# Fitting an antibody to an arginine-rich surface

The target was an HTH iclR-type domain-containing protein from Nocardia donostiensis, possibly a single domain of it, and the binder was an antibody Fv.

Target sequence: MAASISIDTRGPIQPPASCIGRVAGVVEAIRGRDAAVTLTDIADRTGLPRSTVHRMLEQMVTVGWVRRRGLRYVIGPALQ

Starting antibody: VH: EVKLVESGPELKKPGETVKISCKASGFTFTDYDMNWVKQAPGKGLKWMGWIYADDGEPTYADDFKGRFAFSLETSASTAYLQINNLKNEDTATYFCARDLSPAIPEMYWGQGTTLTVSS VL: DIVMTQAPATLSVTPGDRVSLSCRASQSIEDLLYWYQQKSHESPRLLLKYASELLSGIPSRFSGSGSGSDFTLTINSVEPEDVGMYYCQNLWDETMTFGGGTKLEIK

Here is the predicted structure of the unmutated complex.
Amino acid sequence: MAASISIDTRGPIQPPASCIGRVAGVVEAIRGRDAAVTLTDIADRTGLPRSTVHRMLEQMVTVGWVRRRGLRYVIGPALQ
Amino acid sequence: EVKLVESGPELKKPGETVKISCKASGFTFTDYDMNWVKQAPGKGLKWMGWIYADDGEPTYADDFKGRFAFSLETSASTAYLQINNLKNEDTATYFCARDLSPAIPEMYWGQGTTLTVSS
Amino acid sequence: DIVMTQAPATLSVTPGDRVSLSCRASQSIEDLLYWYQQKSHESPRLLLKYASELLSGIPSRFSGSGSGSDFTLTINSVEPEDVGMYYCQNLWDETMTFGGGTKLEIK
């Protein structure tokens, strides 16, 4: 069996590729900042491509997890 | 339904001032940026900037710093574009648009306001 | 600033033709590119997000490809109602840059 599949498989359910971890990383890149943060800042801090962060932010704004402030982002009311 | 309704066509002379309105309905006005886009006759679309309805803070593209002013009347869910000291090159259709920002999932445009500036 | 270059400026076609419209960015913008259609005397209409994601309600004859700096909008079989202007838009940064547009017309 190829070791390139490096997910720990102790249980019957293999954890998903870190979708939730990536969401948490984006939230952490925004949370606790004195000022609203840009797409570039979030991408740099998370190590994710800008297009990936953009798609995630688009969804998070829709559900109220993130709120847009001009060219920047803040934590939205659903996560307060 | 989401609607953006712009004010009617304008015919002006150089040196005059125009104020174009964009009345919004069908969404929470303070949740979204309102963008303005210029389209000169036979030319492409040019983003002018935006104003965030929550705090009324405008951002202008470099070519539109100066004679152009964005403003709001939040109680009427209306955004305004004012152009001072009109020039012939201001002849264009001006669109208001919700959500040209990267983080917004849907885009809605007004019908456009045609401005003609001629002596 | 990121410059978006569209080609050709005008494309004259016969209904049923397969056509391709080019959009080139002056730097890599990944797939952060939207395509718009604007029919005469109308506001722009979004066709595709992220270079290739077709919006609901847009005919399947429209498709998009490309990533990085070179992008293509394809209309598999042009119909008379497809006449109009087509714009690409950069979403990489906050300059919100549009290309100069391609005019599609029927011969």

The target site included a helical face bearing R50, S51, H54, R55 and E58, and a strand bearing R67, R68 and R69 that led into a loop at G70 and L71. Residues are numbered sequentially along each chain, without an antibody numbering scheme.

All structures and outcomes here were computed, not measured. Each design was made from, and compared with, the best one so far, called the reference.

## Contacts with the strand and helix

The first design combined heavy-chain D55Y with light-chain E94R. The aspartate had formed a salt bridge with target R69, and the glutamate had rested against target L71. Predicted affinity was far lower, and no reliable binding arrangement emerged. Removing two acids and adding an arginine probably suited this positively charged site poorly, although neither mutation could be blamed alone.

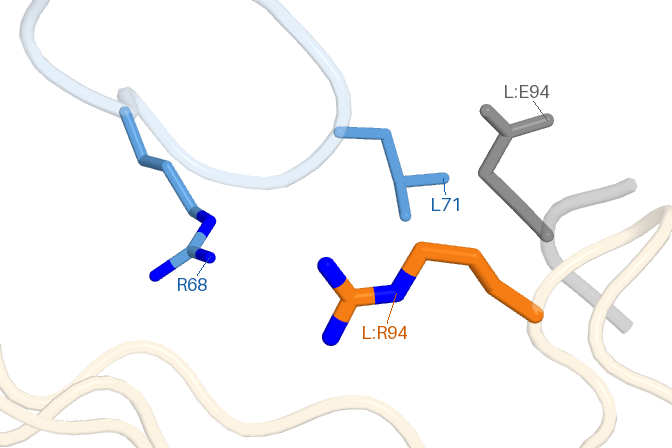
Light-chain E94R near target R68 and L71, with the old side chain gray, the new one orange and target residues blue. Each close-up shows one of several predicted models, with close polar atoms joined by dashes; the description keeps to bonds found in a majority of the models.

Light-chain L32F and Y50N came next. The leucine had packed against target R50, S51 and H54, while the tyrosine had hydrogen-bonded to target H54 and E58 and leaned on H54 and R55. Computed binding went down sharply, and the antibody's placement became uncertain. Crowding by phenylalanine or the shorter reach of asparagine could have spoiled the fit to the helix.

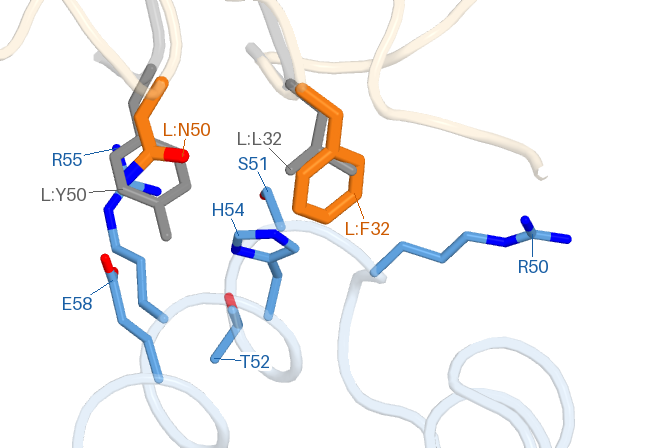
Light-chain L32F and Y50N, overlaid on the earlier pose beside target R50, S51, H54, R55 and E58.

Heavy-chain D55W and light-chain D31Y replaced aspartates that had formed salt bridges with target R69 and R55, respectively. The pair was predicted to weaken binding greatly. No dependable complex was obtained, but bulky, neutral rings were plausibly poor substitutes for acids facing arginines.

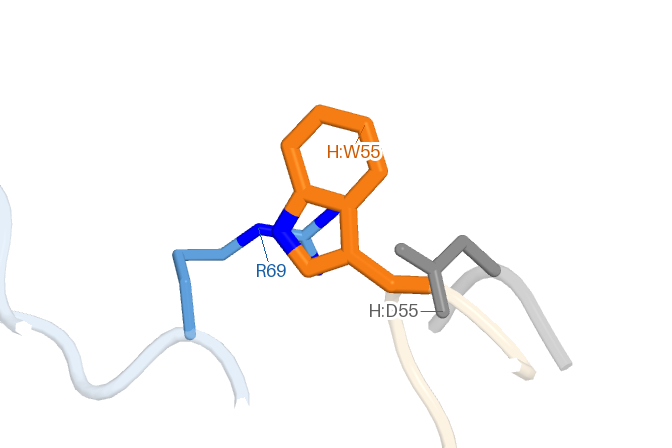
Heavy-chain D55W, overlaid on the earlier pose beside target R69.

## Around the target's loop

In CDR-L3, light-chain W92V was paired with E94D. The tryptophan had lain against target R50 and hydrogen-bonded to it through the antibody backbone, while the glutamate had touched target L71. Predicted binding was essentially unchanged, so the starting antibody remained the reference. Valine only grazed target L71, but aspartate formed a salt bridge with target R72. Light-chain S28 and D93 also gained hydrogen bonds to target R50 and T40, respectively, perhaps offsetting the lost packing.

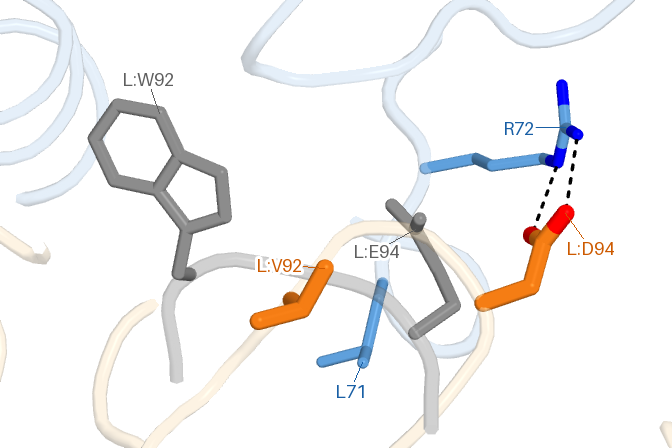
Light-chain W92V and E94D near target L71 and R72, with the old antibody overlaid on the new pose.

Heavy-chain W50Y and Y52F changed two rings in CDR-H2. The tryptophan had covered target G70 and L71, and the tyrosine had touched target R69 and hydrogen-bonded to the backbone of R68. Predicted affinity was higher, and this design became the reference. Both new rings kept the packing partners, although the hydrogen bond disappeared. Heavy-chain W47 and light-chain M96 now reached target L71, and light-chain E94 reached target T38. Smaller side chains may have let the surfaces settle closer, but the two contributions were not separated.

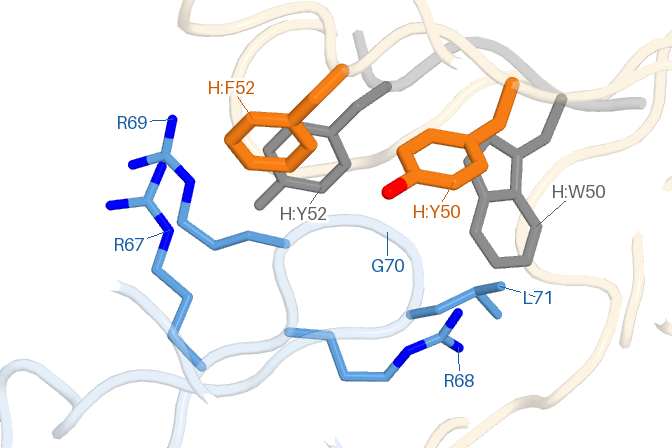
Heavy-chain W50Y and Y52F beside target R67, R68, R69, G70 and L71.

Heavy-chain A103Y enlarged a CDR-H3 residue that had only brushed target E58 and T62 in the new reference. The design was inferior by the score. Tyrosine packed against target H54, R68 and Y73 and hydrogen-bonded to Y73, so the contacts did not explain the decline. Accommodating the ring may have carried a cost of its own.

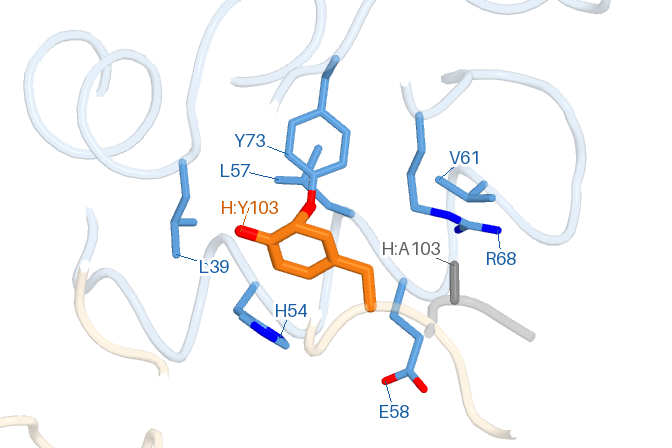
Heavy-chain A103Y among target H54, E58, R68 and Y73.

Light-chain M96V shortened a side chain that had rested on target L71. Computed binding stayed about level, and methionine was retained. Valine made no consistent target contact, which suggested that this piece of packing contributed little.

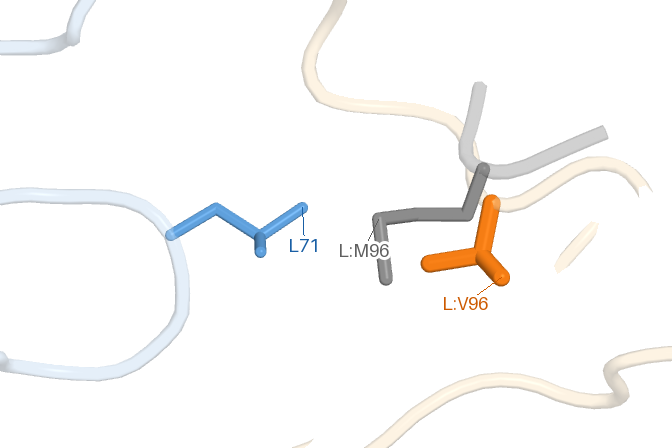
Light-chain M96V beside target L71.

## CDR-H3 and CDR-L1

Heavy-chain D99N was combined with light-chain E30D. The aspartate had formed a salt bridge with target R68. The glutamate had lain along target P49, R50 and S51, hydrogen-bonding to the backbone of the latter two and to the S51 side chain. Predicted binding was greatly reduced, with no trustworthy pose. Although both mutations were chemically conservative, one removed a charge and the other shortened an acid's reach, and either could have mattered.

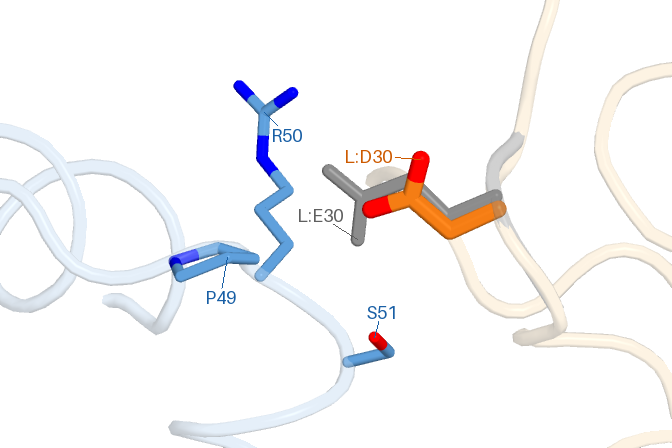
Light-chain E30D beside target P49, R50 and S51.

Heavy-chain S101T added a methyl group to a residue whose backbone had hydrogen-bonded to target R68. Predicted affinity was about the same, and the reference stood. The bond persisted, as was reasonable for an interaction made by the main chain.

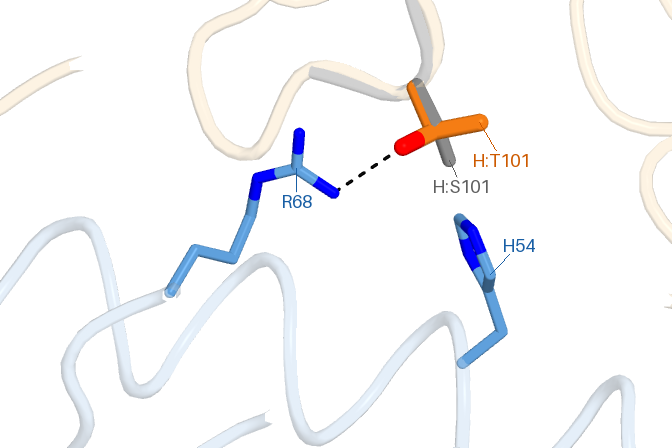
Heavy-chain S101T near target H54 and R68.

Light-chain L32R and E94Y altered the leucine against target R50, S51 and H54 and the glutamate against target T38 and L71. Computed binding went far down, and the complex could not be modelled with confidence. An arginine facing the basic helix was a plausible cause, although the loss of the glutamate may also have contributed.

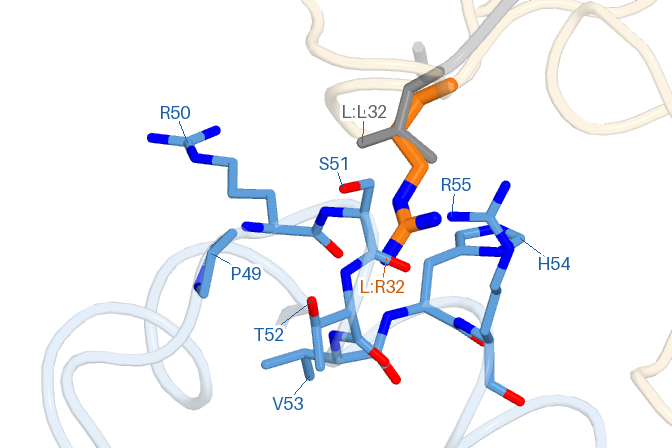
Light-chain L32R, overlaid on the earlier pose along target P49 through R55.

Light-chain E30K reversed the charge of the residue that had hydrogen-bonded to target R50 and S51. This single mutation was predicted to weaken binding severely, and it left no reliable pose. Exposed backbone NH groups at the start of a helix favor an acidic partner. Lysine could not accept their hydrogen bonds and was probably also repelled by target R50.

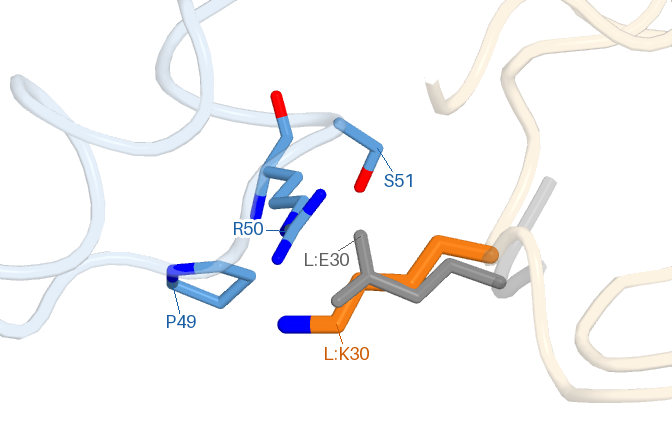
Light-chain E30K, overlaid on the earlier pose beside target P49, R50 and S51.

## CDR-H3 and CDR-L3

Heavy-chain S101T returned, now with light-chain W92D. The serine's backbone had bonded to target R68, while the tryptophan had supplied packing and a backbone hydrogen bond to target R50. Predicted binding was improved, and both mutations entered the reference.

Each new residue touched the target only lightly. Light-chain D93 gained packing against target T38 and hydrogen bonds to T40, whereas heavy-chain W47 and Y50 lost their packing against target L71, and light-chain K49 lost a salt bridge to target E58. Because S101T alone had made little difference, the gain probably came from W92D or the combination. Added negative charge was a plausible reason, since the T40 bonds had also appeared in the W92V design without a net benefit.

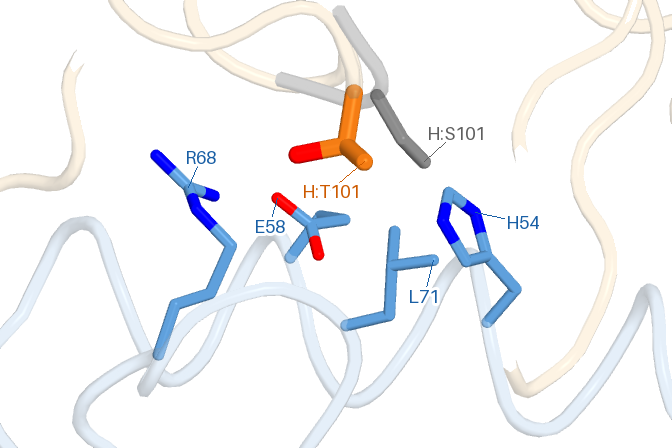
Heavy-chain S101T among target H54, E58, R68 and L71.

Light-chain L91F placed a ring where leucine had contacted target H54. The design was superior by the score and became the reference. Phenylalanine kept that contact and also reached target L71, although light-chain E94 lost a salt bridge to target R72. The larger side chain probably filled space between the target's helix and loop.

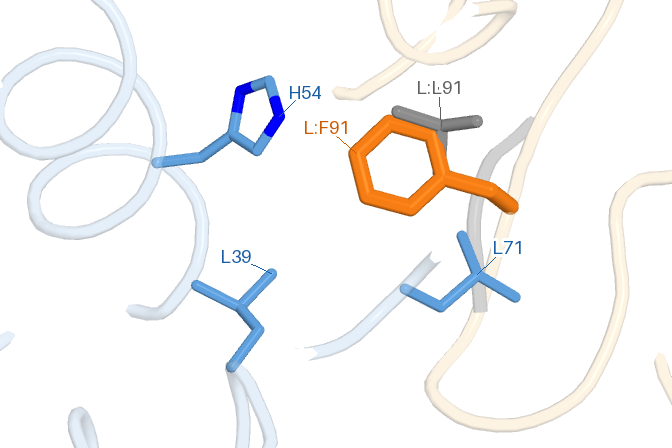
Light-chain L91F among target L39, H54 and L71.

## The helical face and the interface margins

Light-chain L32V trimmed the leucine that had spanned target R50, S51 and H54. Predicted affinity was much lower. Valine retained only the S51 contact, apparently being too short to cover the patch. New contacts from light-chain Y34 to target H54 and from light-chain F91 to target L39 did not compensate.

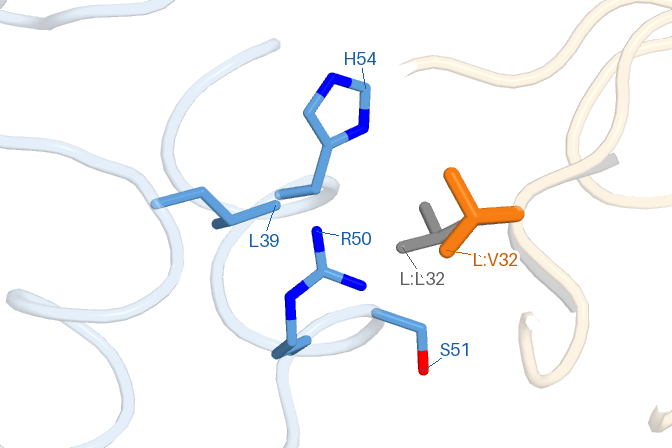
Light-chain L32V near target L39, R50, S51 and H54.

Light-chain E30Q and L32H were then tried together. Both original residues had packed against target R50 and S51, with the glutamate also bonding to the S51 backbone and the leucine reaching H54. Computed binding went down steeply, and no convincing placement was found. The lost charge, the polar ring in place of leucine, or both may have been responsible.

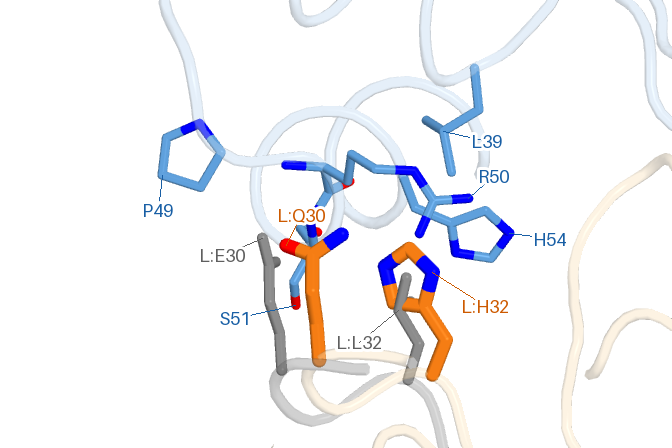
Light-chain E30Q and L32H, overlaid on the earlier pose near target P49, R50, S51 and H54.

Heavy-chain L100N accompanied light-chain T95I. The leucine had made no lasting target contact, and the threonine had only skimmed target L71. Predicted binding was reduced. Contacts at both positions stayed as they were, while heavy-chain T101 gained packing against target R68 and light-chain D93 bonded to the backbone of target L39. These changes did not account for the result.

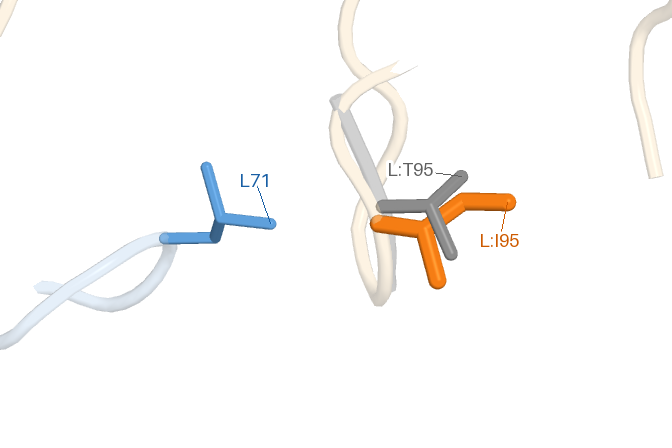
Light-chain T95I beside target L71.

Light-chain D31L replaced an aspartate that had hydrogen-bonded to target S51 and paired with target R55. Predicted affinity was lower. Leucine made only glancing contact with S51, and light-chain D93 lost a salt bridge to target R50. A nonpolar side chain apparently offered too little in exchange for these polar interactions.

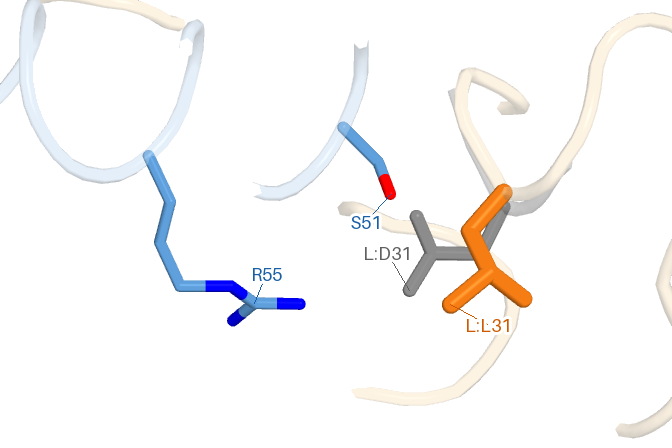
Light-chain D31L beside target S51 and R55.

Light-chain L32R, this time alone, replaced the leucine lying against target R50, S51 and H54. The design was far inferior by the score and had no dependable pose. Arginine was therefore sufficient for a large predicted loss, probably because it brought length and positive charge to a closely fitted, basic patch.

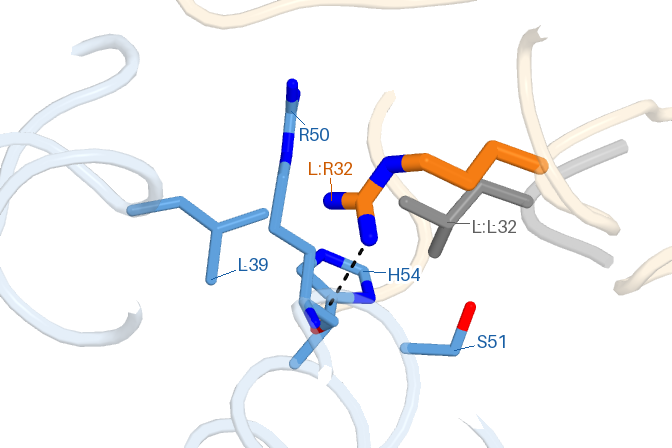
Light-chain L32R near target L39, R50, S51 and H54.

## The whole interface

The best design was the reference established by light-chain L91F. It carried heavy-chain W50Y, Y52F and S101T with light-chain L91F and W92D. Its predicted affinity was far higher than that of the starting antibody, although confidence in the modelled interface was moderate.

Final antibody: VH: EVKLVESGPELKKPGETVKISCKASGFTFTDYDMNWVKQAPGKGLKWMGYIFADDGEPTYADDFKGRFAFSLETSASTAYLQINNLKNEDTATYFCARDLTPAIPEMYWGQGTTLTVSS VL: DIVMTQAPATLSVTPGDRVSLSCRASQSIEDLLYWYQQKSHESPRLLLKYASELLSGIPSRFSGSGSGSDFTLTINSVEPEDVGMYYCQNFDDETMTFGGGTKLEIK

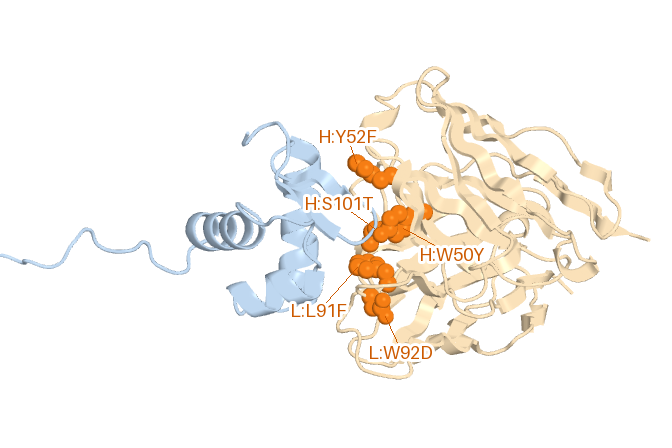
The final complex, with the target pale blue, the antibody pale orange and side chains that differ from the start as orange spheres.

The predictions favored acids facing the target's arginines. In the final model, heavy-chain D31, D99 and D54 paired with target R67, R68 and R69, respectively. Light-chain D31 and E53 met target R55, and light-chain D93 met target R50 and T40. Of these acids, only light-chain D31 was mutated alone.

At the target's helix, the predictions favored glutamate at light-chain position 30 and leucine at 32, with light-chain Y50 bonding to target H54 and phenylalanine at light-chain 91 spanning target H54 and L71. Along the strand and loop, they favored heavy-chain Y50 and F52 as a pair. Aspartate at light-chain 92 was favored alongside heavy-chain T101.

The changes to avoid, by these predictions, were positive charge at light-chain 30 or 32, shortening of light-chain L32, a bulky ring at heavy-chain 103, and the exchange of salt-bridging acids for neutral side chains.